# Shaping an antibody against a DUF433 protein

The target, a DUF433 domain-containing protein from Thermodesulfobacteriota: MSNPGIAGGRPVIEGTRITVNCIAGYYQLGMSIDEILDSLHHLTPSQVHSALAYYFDHQDEINLDLEEIANIEYWKNQVQSHPEQ

The starting antibody Fv: VH: EVQLVESGGGLVQPGGSLRLSCAASGYTFSSHELHWVRQAPGKGLEWVGMIFPGTGDTRFNPNFKDRFTISADTSKNTAYLQMNSLRAEDTAVYYCATIVGDSLGLDYWGQGTLVTVSS VL: DIQMTQSPSSLSASVGDRVTITCKSSQSIYLIFLFLNFLAWYQQKPGKAPKLLIYWADDLESGVPSRFSGSGSGTDFTLTISSLQPEDFATYYCQQYYSLPETFGQGTKVEIK

Co-folded model of the target and the binder:
């Protein structure tokens, strides 16, 4: 059975650098377990289910982290989209 | 020490079949994905497919899905590549490789086994 | 399928030269949720299996000399050898492991001048 570990202060799937936050992000986008497995072909169903179980137990912490990711991507898109001023 | 040793290569006629073996040691075989990668003489690397030995789940390059199968025997720490309906363009060195670290890059490779498909 | 295109196909260089090899993917291999590019670089010498050099685009595999480095993001990636050594004459491959099927670049052969 795969259990999330911790690397760099973020929970990861044991033996990988794939974070619980990554799995939670896909889930929040409305992806099914099967769709997540197709997108992350290095993971097993057990690993995805364990990550989601961890997410539901720690939602406030992980939701805050996911909001920070969205803000970072927003700024990257603004830089790429703005003409020179 | 992680080691992968391929075997079973050789000369085979077009339309024939061949089974390659990849004997693994020095890590927990059932816990790490195992890949097959081939290289035609003088050419680059081509990904064939992979298996999770603990579950038996496989993924294939679509070019090989109907002719090749991948399996594993965890009691023998060995993965297999079954190649059917072989063609001249299947002539290559076949490598097995695994991911033991956390990189998802192929960090350990076998020495390769040569398959020659010729009349 | 994500195609990986390397440039140049071959190059000649002398010991001590700075060598740069590029790799371009046909679509982005950057995953925002991880802040990681799913790209590896391999070295292969004649008659030998490939050897992992770089993973996640810019992380150096253990035991690989620090003269090797990787950079880039999204679709454009570079392998740099800061000061070429005699043992670095080999063929180099990039690889994406972002989506199935996993794919390699066609290779770049680095030869002695």

Binder residues carry H: for the heavy chain or L: for the light chain, and target residues have no prefix. Numbering runs sequentially along each chain, without an antibody scheme.

The site combines a helical face, which includes Cys22, Tyr26, Leu29 and Glu73, with loops running from Gly15 to Thr19 and from Leu40 to Thr44. At the start, CDR-L1 lies across the helices, CDR-L2 meets Arg17, and CDR-L3 joins the heavy chain around His41 and His42. Every structure here, and every gain, loss or tie, is computed rather than measured.

## The helical face and the neighboring loops

Round 1 pairs L:Y30R with L:L31D. L:Tyr30 hydrogen bonds to Lys76, and L:Leu31 rests against Tyr26. Introduced into this binder, the pair is a predicted improvement for binding, and both edits are carried forward.

L:Arg30 forms a salt bridge with Glu73, although it sits near the like charge of Lys76. L:Asp31 hydrogen bonds to Tyr26, as L:Tyr98 now does too, and L:Tyr97 settles against His42. Better polar pairing probably helps, but neither edit can be credited alone.

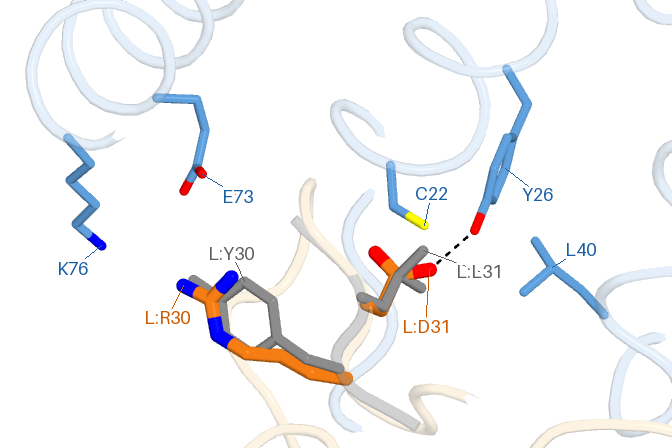
L:L31D and L:Y30R near Tyr26, Glu73 and Lys76, with old side chains in gray, new ones in orange and target residues in blue. Here and below, any dashes link polar atoms that lie close in one sampled model; the text counts only contacts that most of the models share.

Round 2 combines H:D102Q, H:L104I and L:L36Y. H:Asp102 touches Thr16 and Arg17, H:Leu104 touches His42, and L:Leu36 lies against Arg17. If these edits are engineered into the binder, the target is expected to find it a far looser partner. The variant cannot be placed reliably, so there are no contacts to explain the drop.

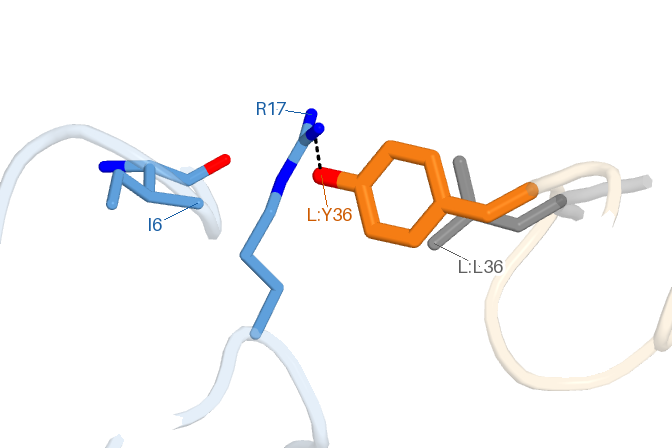
L:L36Y beside Ile6 and Arg17.

Round 3 tries H:D102I with L:Y97S. The aspartate meets Thr16 and Arg17, while the tyrosine leans on His42 and makes a backbone hydrogen bond to it. Carrying both edits, the binder is predicted to be weaker than the best design so far.

H:Ile102 still touches Arg17 but not Thr16. L:Ser97 keeps the backbone bond and gives up the packing, while L:Phe38 picks up contact with His42. The cost could lie in the missing ring or in a greasy side chain beside a charged one.

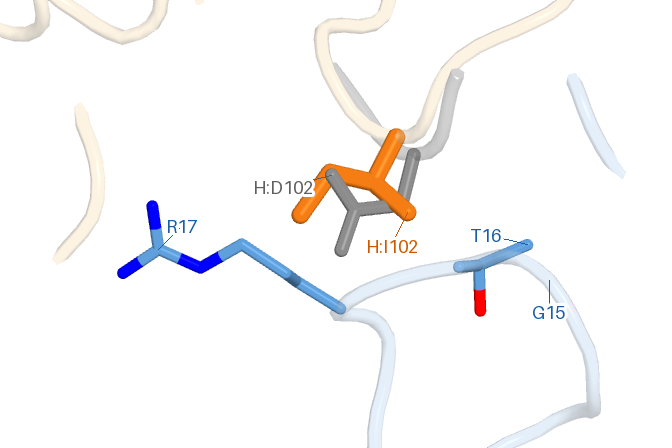
H:D102I beside Gly15, Thr16 and Arg17.

Round 4 brings H:F52M, L:D31N and L:F33L. H:Phe52 covers His42 and Thr44, and L:Asp31 bonds to Tyr26. L:Phe33 fills a largely nonpolar patch made of Cys22, Gly25, Tyr26, Leu29, Leu66 and Ile69. Against the target, this form is computed to perform worse than the best design so far. Its placement is uncertain. Leucine may cover that broad patch less well than a ring, though any of the edits could be responsible.

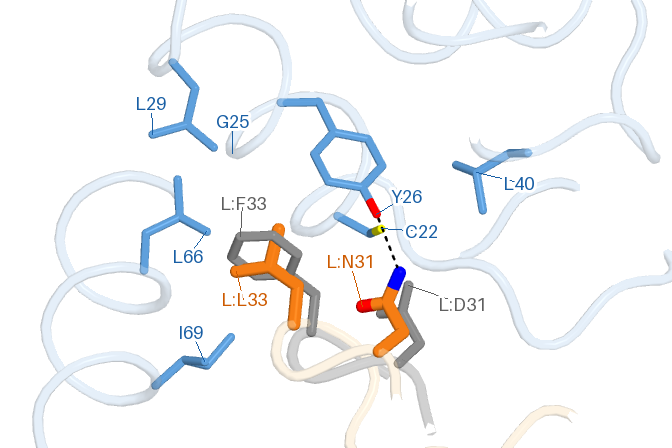
L:F33L and L:D31N among Cys22, Gly25, Tyr26 and Leu29.

Round 5 makes the single edit L:Y97T, replacing the ring that leans on His42. As a result, predicted affinity is essentially neither gained nor lost, and tyrosine stays. Threonine keeps the backbone hydrogen bond without the packing, and H:Asp102 gains a salt bridge to Arg17. The ring looks dispensable, although the new bridge may be making up for it.

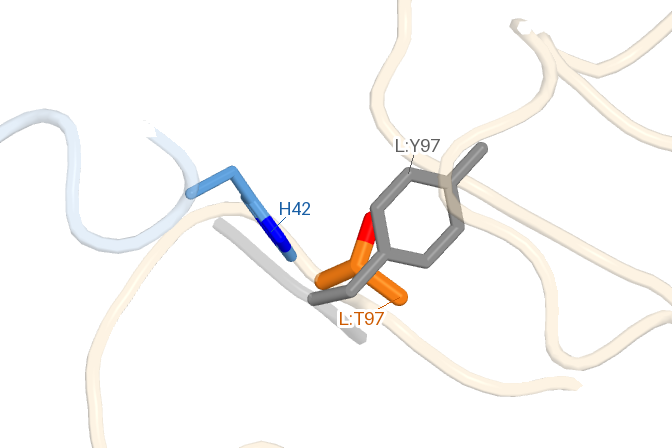
L:Y97T beside His42.

Round 6 joins H:D57R to L:F33I. H:Asp57 only grazes Pro45, whereas L:Phe33 sits squarely on the helical face. Introduced together, these edits are a predicted setback for binding. No dependable structure emerges, but the result again fits the idea that a smaller aliphatic side chain is a poor substitute for L:Phe33. The charge reversal may also contribute.

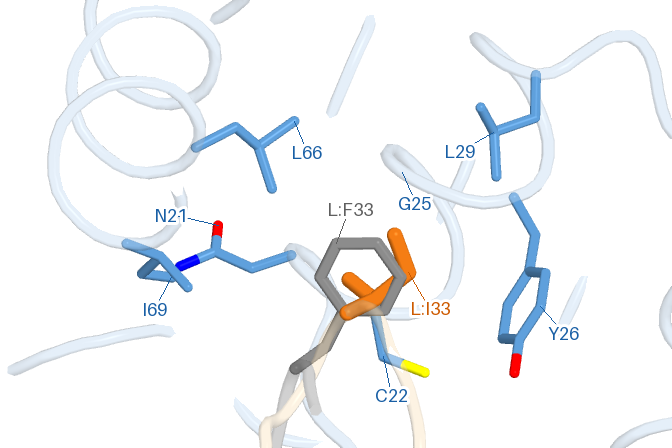
L:F33I among Cys22, Tyr26, Leu29, Leu66 and Ile69.

Round 7 tests L:D59Y and L:Y97K. L:Asp59 forms a salt bridge with Arg17, and L:Tyr97 contacts His42. With these engineered in, the target is expected to find the binder a much looser partner. The model settles on no clear arrangement. Tyrosine cannot supply the lost negative charge, and lysine may be awkward beside the histidines, so both edits are suspects.

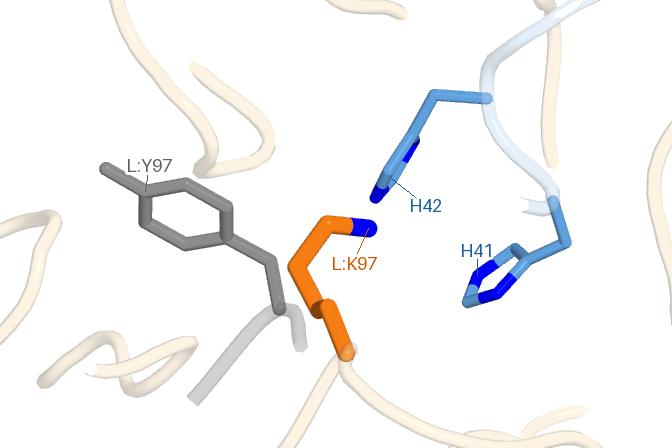
L:Y97K beside His41 and His42.

Round 8 combines L:R30Q, L:F33L and L:E102Y. L:Arg30 pairs with Glu73, L:Phe33 covers the nonpolar patch, and L:Glu102 both touches and hydrogen bonds to His41. Carrying all three, the binder is predicted to be far weaker than the best design so far. With separate parts of the interface altered and no trustworthy structure, this round cannot divide the blame.

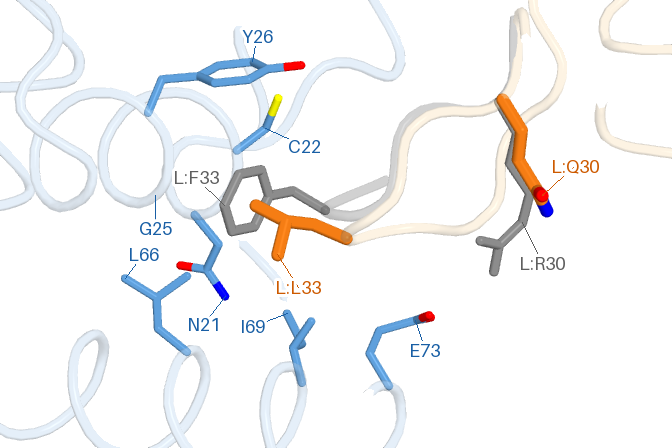
L:F33L and L:R30Q laid onto the earlier design's pose, near Cys22, Tyr26, Ile69 and Glu73.

## Around Ile18, Thr19 and Cys22

Round 9 makes L:L34F, at a leucine nestled against Ile18, Thr19 and Cys22. Against the target, the phenylalanine form is modelled to perform worse than the best design so far. Its contacts cannot be read with confidence. Both side chains are hydrophobic, so size or shape is the likely problem.

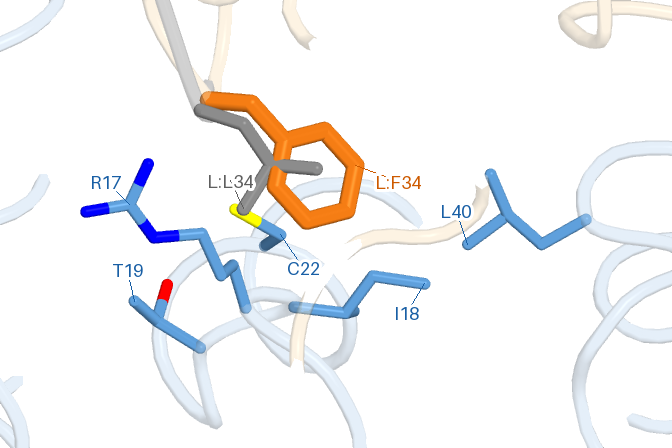
L:L34F beside Ile18, Thr19, Cys22 and Leu40.

Round 10 groups L:I32N, L:L34W and L:S99Y. L:Ile32 lies along Glu73, L:Leu34 occupies the niche just described, and L:Ser99 brushes His41. As a result of these edits, predicted affinity is lost. The binding geometry is unresolved. Tryptophan may share phenylalanine's trouble at L:34, although the other edits cloud the comparison.

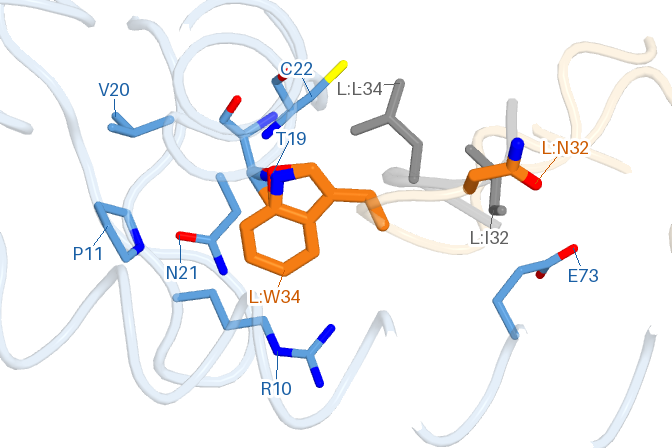
L:L34W and L:I32N near Thr19, Asn21, Cys22 and Glu73.

## CDR-L3 and CDR-H3

Round 11 makes L:S99R, at the serine that only just reaches His41. Introduced into this binder, it is a large predicted improvement for binding, and it is carried forward.

L:Arg99 hydrogen bonds to Tyr26 and to the backbone of Ser39, and it also rests against Ser39. Reach is the likely explanation: arginine carries its hydrogen bond donors at the end of a long chain, engaging groups that serine is too short to meet.

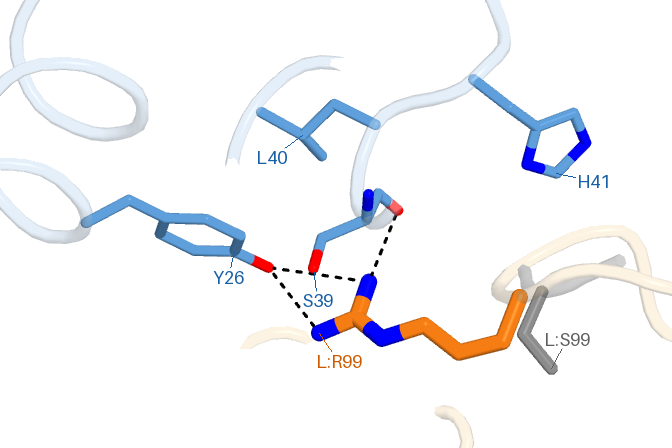
L:S99R among Tyr26, Ser39, Leu40 and His41.

Round 12 tries H:D102G. In the best design so far, this aspartate merely skims Gly15 and Arg17. If glycine is engineered in, the target is expected to find an essentially unchanged partner, and the edit is not kept. Glycine makes only glancing contact with Gly15, Thr16 and Arg17, and the tie suggests the aspartate side chain adds little here.

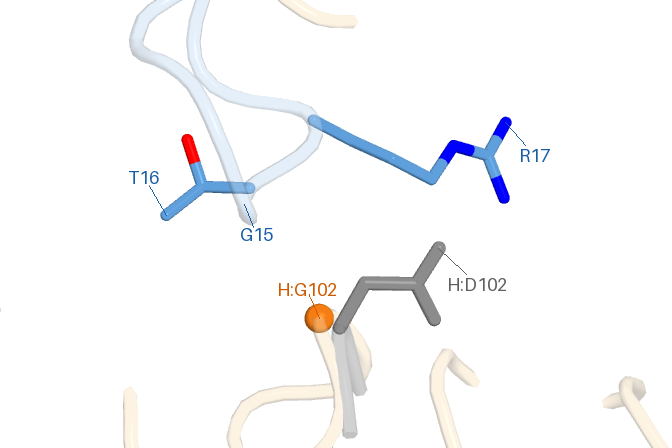
H:D102G beside Gly15, Thr16 and Arg17.

Round 13 makes L:Y98T, at a tyrosine that hydrogen bonds to Tyr26. Carrying it, the binder is predicted to be weaker than the best design so far.

Threonine loses that bond and hardly reaches Ser39 and His41. The effect also spreads: L:Arg99 loses its hydrogen bonds to Tyr26 and Ser39, and L:Leu36 comes away from Arg17. Part of the tyrosine's value probably lies in holding its neighbor in position.

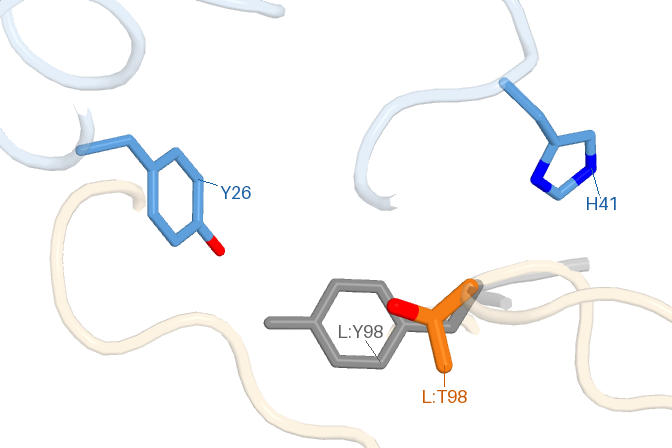
L:Y98T near Tyr26 and His41.

Round 14 tests H:L104T, where leucine presses against His42. Against the target, this form is computed to perform on a par with the best design so far, so leucine stays. Threonine maintains the His42 contact, while H:Phe52 gains contact with Leu43 and L:Phe33 loses it with Ile69. A smaller, more polar side chain seems sufficient here.

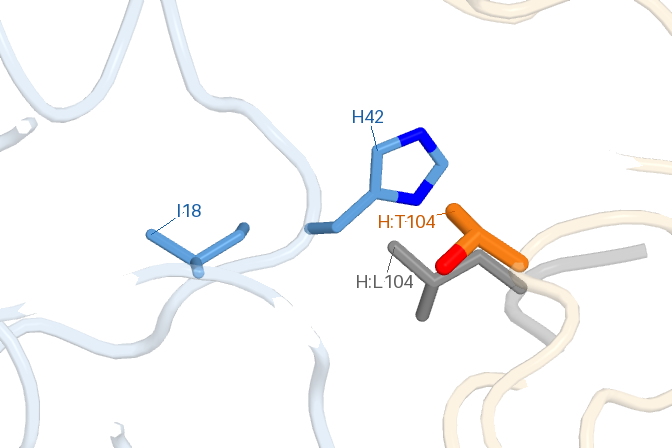
H:L104T near Ile18 and His42.

## His41 and the rim of the site

Round 15 takes L:E102Y on its own, replacing the glutamate that touches and hydrogen bonds to His41. As a result, a great deal of predicted affinity is lost. No reliable complex is obtained, but a bulky ring plausibly fails to reproduce the carboxylate's fit against the histidine. This edit could account for much of the drop in round 8.

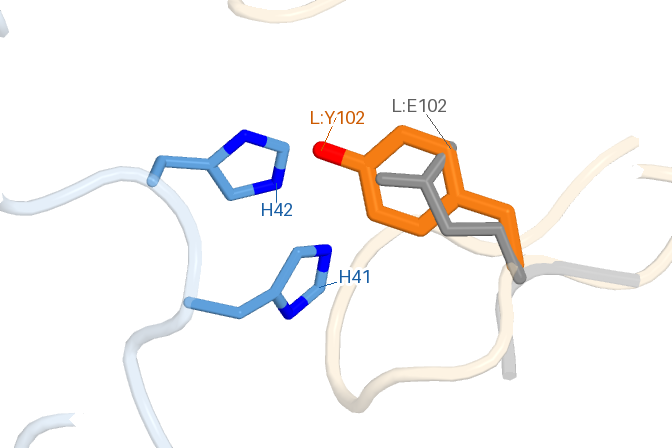
L:E102Y laid onto the earlier design's pose, beside His41 and His42.

Round 16 combines H:D102G, L:F35A and L:L100A. H:Asp102 skims Gly15 and Arg17, L:Phe35 touches Ile69, and L:Leu100 lies against His41. Introduced together, these edits are a predicted improvement for binding, and all three are kept.

L:Ala100 still touches His41 and adds a backbone hydrogen bond to it. L:Ala35 has no lasting target contact, and H:Gly102 remains peripheral. Elsewhere, H:Leu104 meets Ile18, and L:Phe38 meets Ile18 and Leu40. In exchange, L:Phe33 leaves Ile69, L:Trp56 leaves Arg17, and L:Tyr98 loses its bond to Tyr26.

Trimming bulk may let the binder settle closer to the target's loops. H:D102G alone is neutral in round 12, which points to one or both alanines, or to the combination.

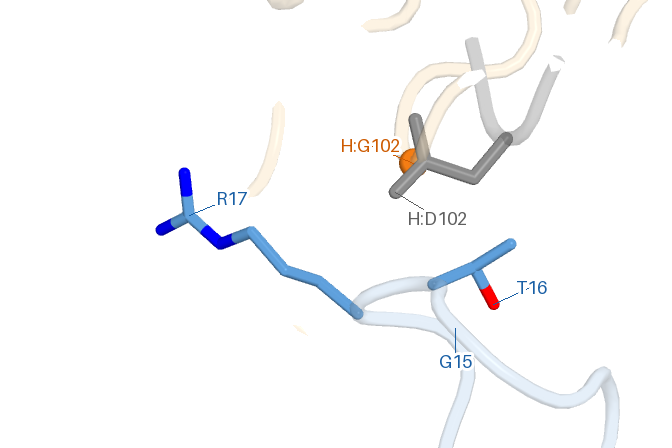
H:D102G alongside Gly15, Thr16 and Arg17.

Round 17 brings H:R59T, L:I32M and L:E102S. H:Arg59 touches His41 and hydrogen bonds to the Leu43 backbone, L:Ile32 lies along Glu73, and L:Glu102 bonds to His41. If these are engineered in, the target is expected to find a far looser partner. The new contacts are unknown because the placement is uncertain. Shortening the side chains on His41 is a plausible cause, though no edit is isolated.

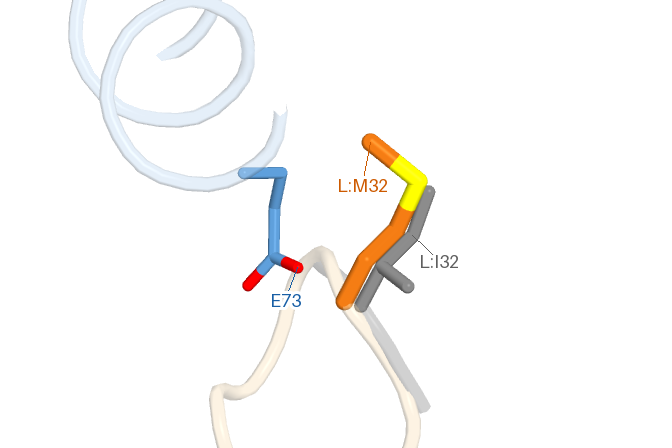
L:I32M beside Glu73.

## What this target wants

The best design overall comes from round 16 and carries L:Y30R, L:L31D, L:F35A, L:S99R, L:L100A and H:D102G. It is predicted to bind far better than the start, and its interface is modelled with confidence.

Its sequence: VH: EVQLVESGGGLVQPGGSLRLSCAASGYTFSSHELHWVRQAPGKGLEWVGMIFPGTGDTRFNPNFKDRFTISADTSKNTAYLQMNSLRAEDTAVYYCATIVGGSLGLDYWGQGTLVTVSS VL: DIQMTQSPSSLSASVGDRVTITCKSSQSIRDIFLALNFLAWYQQKPGKAPKLLIYWADDLESGVPSRFSGSGSGTDFTLTISSLQPEDFATYYCQQYYRAPETFGQGTKVEIK

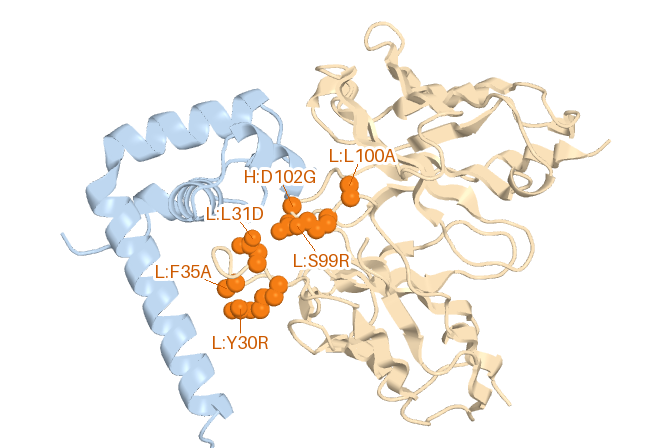
The whole final complex, with the target in pale blue, the binder in pale orange and side chains that differ from the start as orange spheres.

The predictions favor a close polar grip on the stretch from Ser39 to Leu43. The clearest evidence is for arginine at L:99, reaching the Ser39 backbone, glutamate at L:102, bonding to His41, and tyrosine at L:98, which ends up against Leu40. H:Glu33, H:Phe52 and H:Arg59 complete that grip, though none is tested alone.

On the helical face and the adjoining loop, they favor leucine at L:34. Grouped edits also suggest an aromatic ring at L:33, arginine at L:30 for Glu73, aspartate at L:31 for Tyr26, and aspartate at L:59 for Arg17. Small residues at L:35, L:100 and H:102 are favored as a set, and threonine is tolerated at L:97 or H:104.

The changes to avoid, by these predictions, are aromatic bulk at L:34 or L:102, a short side chain at L:98 and, less certainly, loss of the L:33 ring or the L:59 charge.